Scientist: Which surface of the target does this antibody Fv cover? The target is tRNA threonylcarbamoyladenosine biosynthesis protein TsaE.

Target sequence: MSVRQELLLPDLAAMEAWGAQIAQNLRAGDVVALEGGLGAGKTTLARAIIRAMGHEGEVPSPSFAIIEVYDALPLPLVHADFYRLSHPAEAEELGLEDYRAGGVLLAEWPTHAGGFAHEAGCLSITLEFMEDGRRAIVEAGEDWLGRLPCL

Starting design: VH: QVQLQQSGPRLVRPSQTLSLTCAISGDSITTSGKLYSWIRQSPSRGLEWLGRTDVGGTKENYYAVSVKSRITVNPDTSRNQFTLQLNSVTPEDTALYYCAREVITDSGSVVVDYWGQGTLVTVSS VL: QSALTQPASVSGSPGQSITISCTGTSSNIGFGEYVSWYQQHPDKAPKVLLYDVSKRASGVSSRFSGSKSGNTASLTISGLQAEDQADYHCSSLGPGDHLVFGGGTKLTVL

Colleague: Mostly loops. With each chain numbered sequentially, rather than by an antibody scheme, the target loop from Gly37 to Gly41 meets both antibody chains. The heavy chain also covers target Tyr83, Arg84 and Trp109, while the light chain reaches target Asp11, Met15 and the stretch from Phe129 to Arg134. Every structure and binding outcome here is computed, not measured.

Scientist: The first candidate changes light proline 95 to arginine. Does that raise binding?

Colleague: It doesn't; predicted binding is flat. In CDR-L3, either side chain rests against target Phe129. Elsewhere, light Tyr34 gains a hydrogen bond to target Arg47, while it and heavy Gly108 lose contacts with target Gly39. Proline stays.

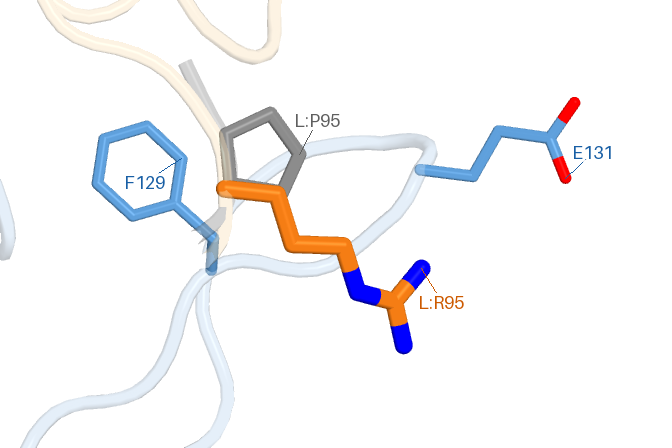
Light proline 95 to arginine near target Phe129 and Glu131, with the old side chain gray, the new one orange and target residues blue. In every panel, a dashed line is a polar contact in that particular model; the text goes by what most predictions agree on, which may be fewer bonds.

Scientist: Is it correct to say that heavy isoleucine 104 to arginine outperforms the starting design?

Colleague: Yes, it is predicted to bind better. This CDR-H3 isoleucine lies against target Leu38 and Tyr83. Arginine keeps the Tyr83 contact and adds a salt bridge to target Asp81, so its long stem and charged tip probably suit a site that is partly nonpolar and partly acidic. Heavy Asp106 also trades a backbone hydrogen bond to target Ser61 for one to target Arg47, plus a salt bridge there. The mutation is carried forward.

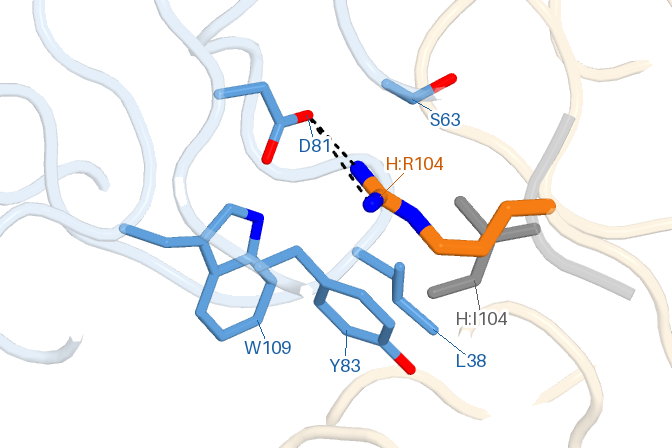
Heavy isoleucine 104 to arginine, with target Leu38, Asp81, Tyr83 and Trp109.

Scientist: Is binding lost with heavy aspartate 106 to serine?

Colleague: Yes, predicted binding declines. This CDR-H3 residue keeps its backbone hydrogen bond to target Arg47, but loses the salt bridge and its contacts with target Ser61. A short, neutral hydroxyl apparently cannot replace the carboxylate here, and aspartate stays.

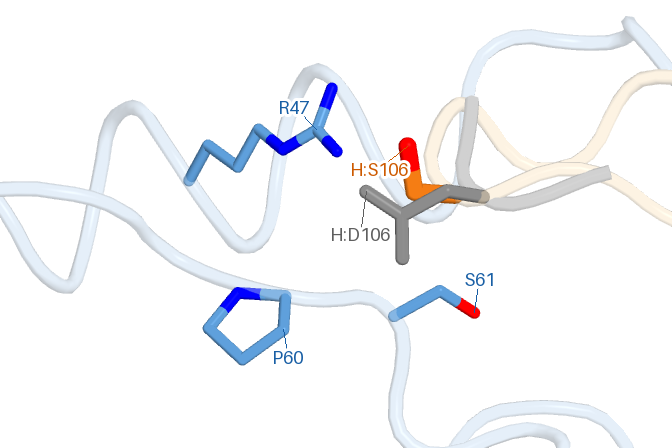
Heavy aspartate 106 to serine, with target Arg47, Pro60 and Ser61.

Scientist: Does light phenylalanine 31 to valine retain, exceed or fall short of the binding of the best design so far?

Colleague: It retains it in the prediction. The CDR-L1 ring touches target Asp11, Met15, Gly133 and Arg134, and valine reaches all but Gly133, suggesting that a smaller nonpolar group suffices. Light Ser26 and Tyr34 gain hydrogen bonds to the target backbone, while heavy Gly108 loses one. Phenylalanine is kept.

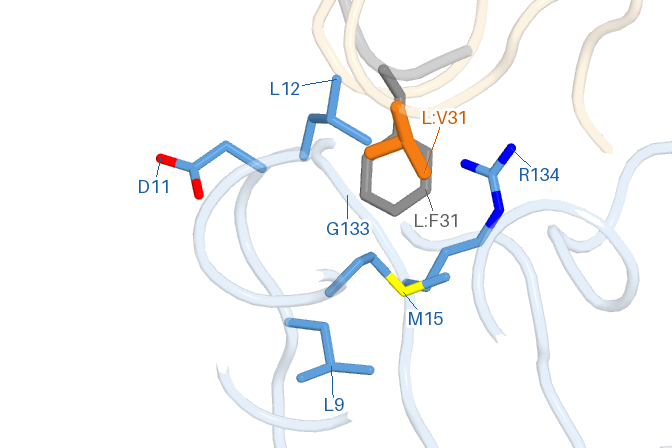
Light phenylalanine 31 to valine, with target Asp11, Met15, Gly133 and Arg134.

Scientist: Tell me whether light serine 26 to asparagine raises binding.

Colleague: It doesn't; modelled binding is about level. This CDR-L1 serine hydrogen-bonds to target Asp132, whereas asparagine only grazes target Pro10, Asp132 and Gly133. That bond seems to contribute little, but the swap offers no advantage, so serine remains.

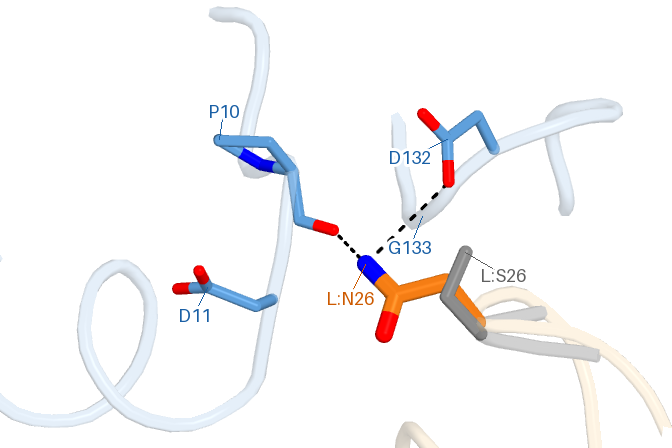
Light serine 26 to asparagine, with target Pro10, Asp132 and Gly133.

Scientist: Would heavy glycine 108 to aspartate outperform the best design so far?

Colleague: It would, according to the prediction. This CDR-H3 position keeps its backbone hydrogen bond to target Gly39 and gains a salt bridge to target Lys42. The new pairing appears to outweigh both the like charge of nearby target Glu108 and two losses at heavy Asp106: its salt bridge to target Arg47 and its hydrogen bond to the backbone of target Ser61. The mutation joins heavy Arg104.

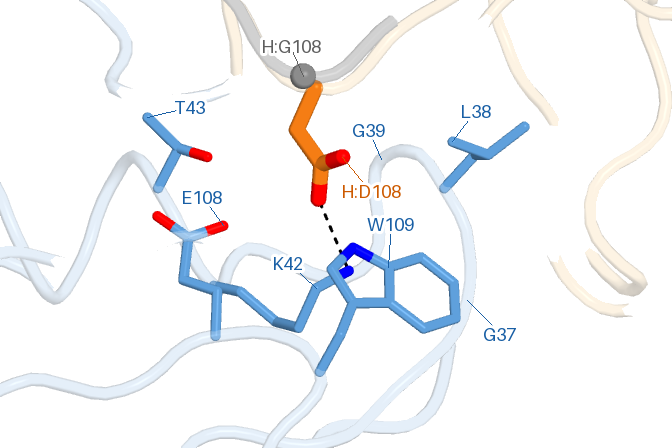
Heavy glycine 108 to aspartate, with target Gly39, Lys42 and Glu108.

Scientist: Does light leucine 93 to serine cost any binding?

Colleague: No, predicted binding is preserved. In CDR-L3, leucine leans on target Leu38, while serine touches target Phe129 instead. Light Tyr34 gains a hydrogen bond to the backbone of target Gly41, which may offset the lost nonpolar contact. Leucine stays.

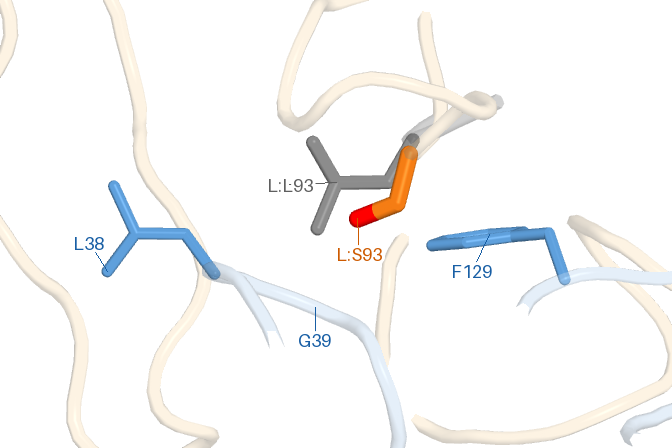
Light leucine 93 to serine, with target Leu38, Gly39 and Phe129.

Scientist: Does the candidate with heavy threonine 58 to asparagine match, exceed or fall short of the best design so far?

Colleague: It falls short in predicted binding. Both CDR-H2 side chains sit against target Trp109, and asparagine adds a hydrogen bond to target His112. Light Phe31 gains contacts with target Leu9 and Pro10, while light Tyr34 stops packing against target Gly39. These contacts don't readily explain the decline. Threonine is kept.

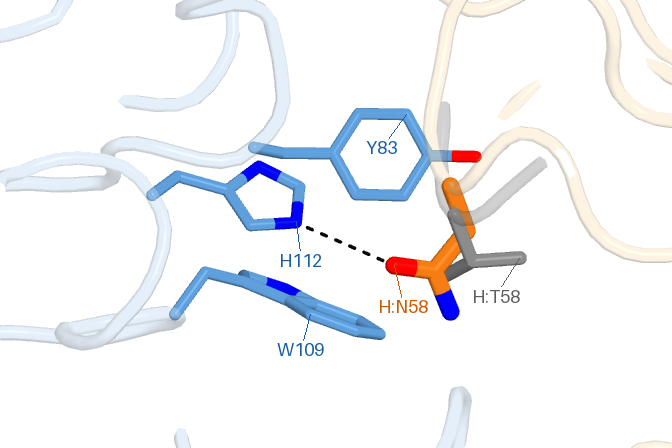
Heavy threonine 58 to asparagine, with target Tyr83, Trp109 and His112.

Scientist: Say whether heavy arginine 104 to tryptophan raises binding.

Colleague: It doesn't; it lowers predicted binding sharply. Tryptophan still meets target Leu38 and Tyr83 and adds Trp109, but the salt bridge to target Asp81 is gone. Heavy Asp108 also loses its bonds to target Gly39 and Lys42, instead bonding to target Thr43 and sitting near the like-charged Asp81. The bulky, neutral ring thus seems to disrupt both charge pairs. Arginine stays.

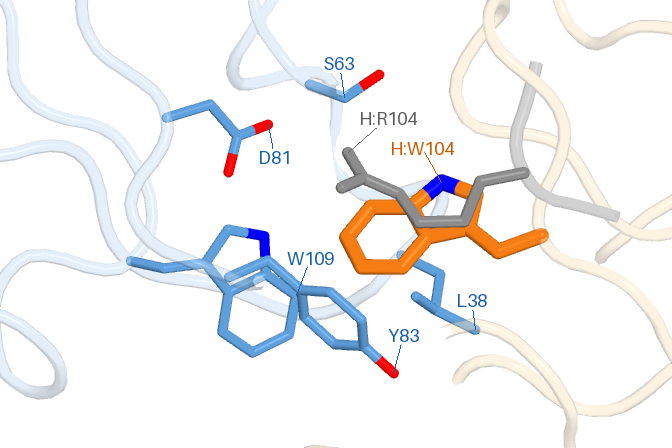
Heavy arginine 104 to tryptophan, with target Leu38, Asp81, Tyr83 and Trp109.

Scientist: Is it correct to say that heavy threonine 58 to glutamate outperforms the best design so far?

Colleague: No, it is predicted to underperform by a wide margin. Like asparagine, glutamate touches target Trp109 and hydrogen-bonds to target His112, and light Tyr34 again loses its packing against target Gly39. Heavy Asp106 gains a backbone hydrogen bond to target Ser61. The contacts leave so large a drop unexplained, though compact, branched threonine may fit beside the tryptophan better than either longer, more polar replacement. It stays.

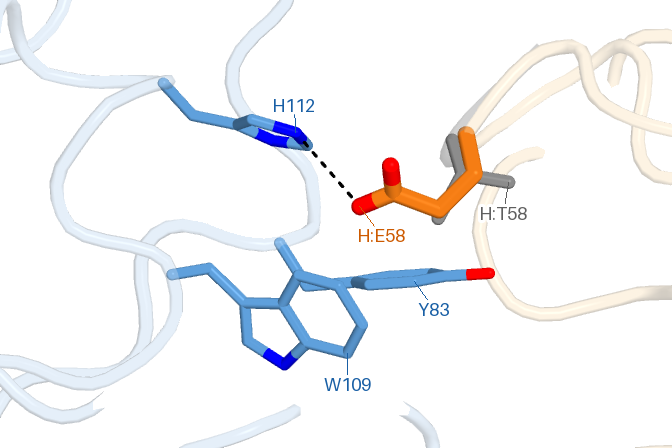
Heavy threonine 58 to glutamate, with target Tyr83, Trp109 and His112.

Scientist: Is binding lost with heavy aspartate 108 to serine?

Colleague: Yes, computed binding declines. Serine avoids the like charge of target Glu108 and hydrogen-bonds to target Thr43 and Ser61, but gives up the Lys42 salt bridge and the Gly39 backbone bond. Since glycine and serine both trail aspartate, the negative charge probably matters. Aspartate remains.

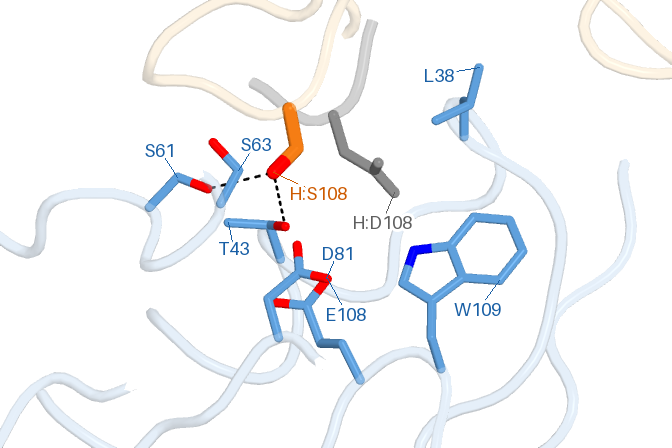
Heavy aspartate 108 to serine, with target Thr43, Ser61 and Glu108.

Scientist: With light proline 95 to glutamate, is binding retained, improved or reduced?

Colleague: Retained, in the prediction. Glutamate lies against target Phe129 just as proline does. Neither it nor arginine makes much difference, so this position appears indifferent to charge. Proline is kept.

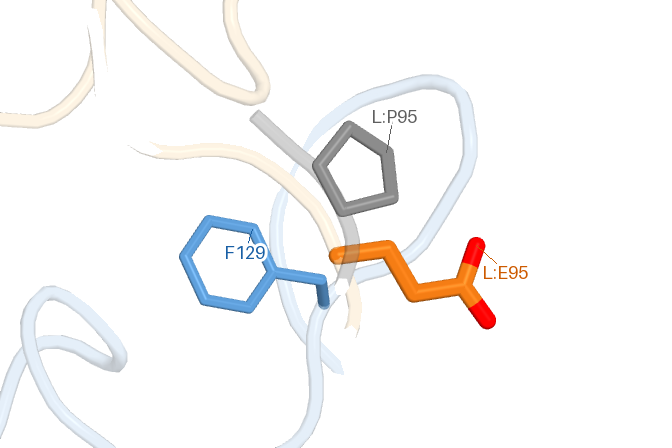
Light proline 95 to glutamate, with target Phe129.

Scientist: Does heavy glycine 33 to serine raise binding?

Colleague: It doesn't; it is expected to lower it. Either CDR-H1 residue only brushes target Tyr83, so the direct contacts offer no explanation. Elsewhere, heavy Asp106 swaps packing for a backbone hydrogen bond at target Ser61, and light Tyr34 loses its packing against target Gly39. Glycine, which stays, may allow a loop shape that serine disfavors.

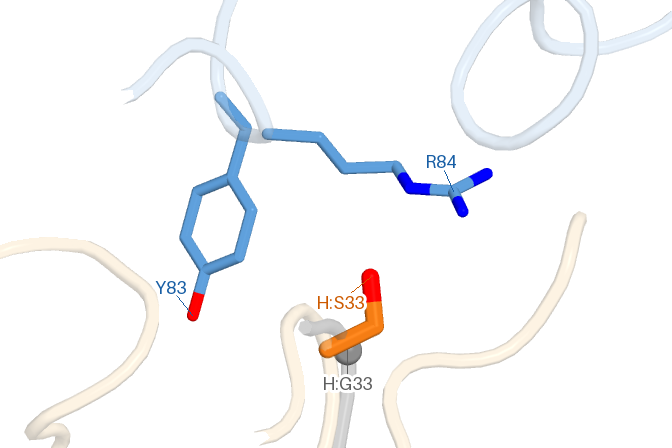
Heavy glycine 33 to serine, with target Tyr83 and Arg84.

Scientist: Would light aspartate 97 to serine outperform the best design so far?

Colleague: Yes, its predicted binding is better. In the best design so far, this CDR-L3 aspartate just rests against target Gly37. Serine contacts target Leu38 and hydrogen-bonds to its backbone, so a small hydroxyl may suit this loop better than an unpaired charge. Light Ser26 also gains a backbone bond to target Gly133, while light Ser27 loses contact with target Asp132. The mutation is kept.

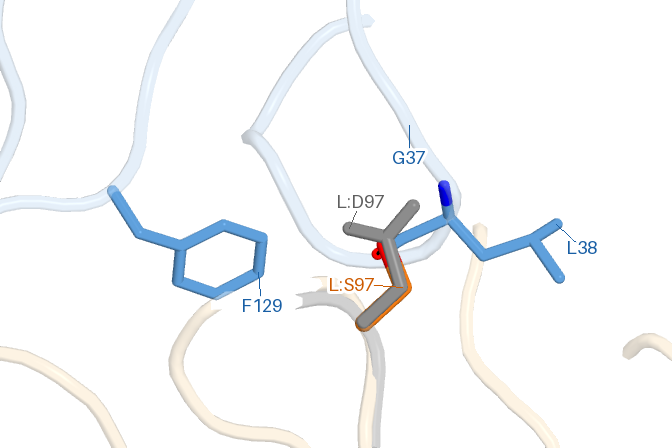
Light aspartate 97 to serine, with target Gly37, Leu38 and Phe129.

Scientist: Which candidate is best overall?

Colleague: The one combining heavy isoleucine 104 to arginine, heavy glycine 108 to aspartate and light aspartate 97 to serine. It is predicted to bind far better than the start, with a confidently modelled interface.

Its sequence: VH: QVQLQQSGPRLVRPSQTLSLTCAISGDSITTSGKLYSWIRQSPSRGLEWLGRTDVGGTKENYYAVSVKSRITVNPDTSRNQFTLQLNSVTPEDTALYYCAREVRTDSDSVVVDYWGQGTLVTVSS VL: QSALTQPASVSGSPGQSITISCTGTSSNIGFGEYVSWYQQHPDKAPKVLLYDVSKRASGVSSRFSGSKSGNTASLTISGLQAEDQADYHCSSLGPGSHLVFGGGTKLTVL

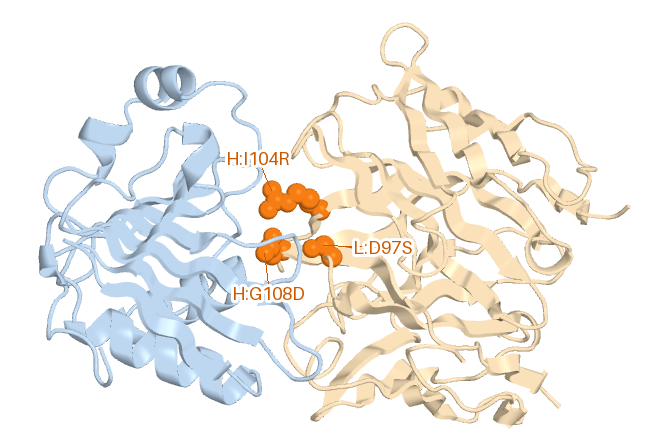
The whole final complex, with the target pale blue, the binder pale orange and side chains that differ from the start as orange spheres.

Scientist: So what does this target want from a binder?

Colleague: The predictions favor complementary charges in CDR-H3: arginine at heavy 104 for target Asp81, and aspartate at heavy 108 for target Lys42. They also favor a small hydroxyl at light 97 for the backbone of target Leu38, compact threonine at heavy 58 and glycine at heavy 33. Aspartate beats serine at heavy 106, although that comparison involves a salt bridge the final design lacks. Light 26, 31, 93 and 95 tolerate the mutations tried.

They disfavor tryptophan at heavy 104, removing the charge at heavy 108, and longer polar side chains at heavy 58, even when those changes add new contacts.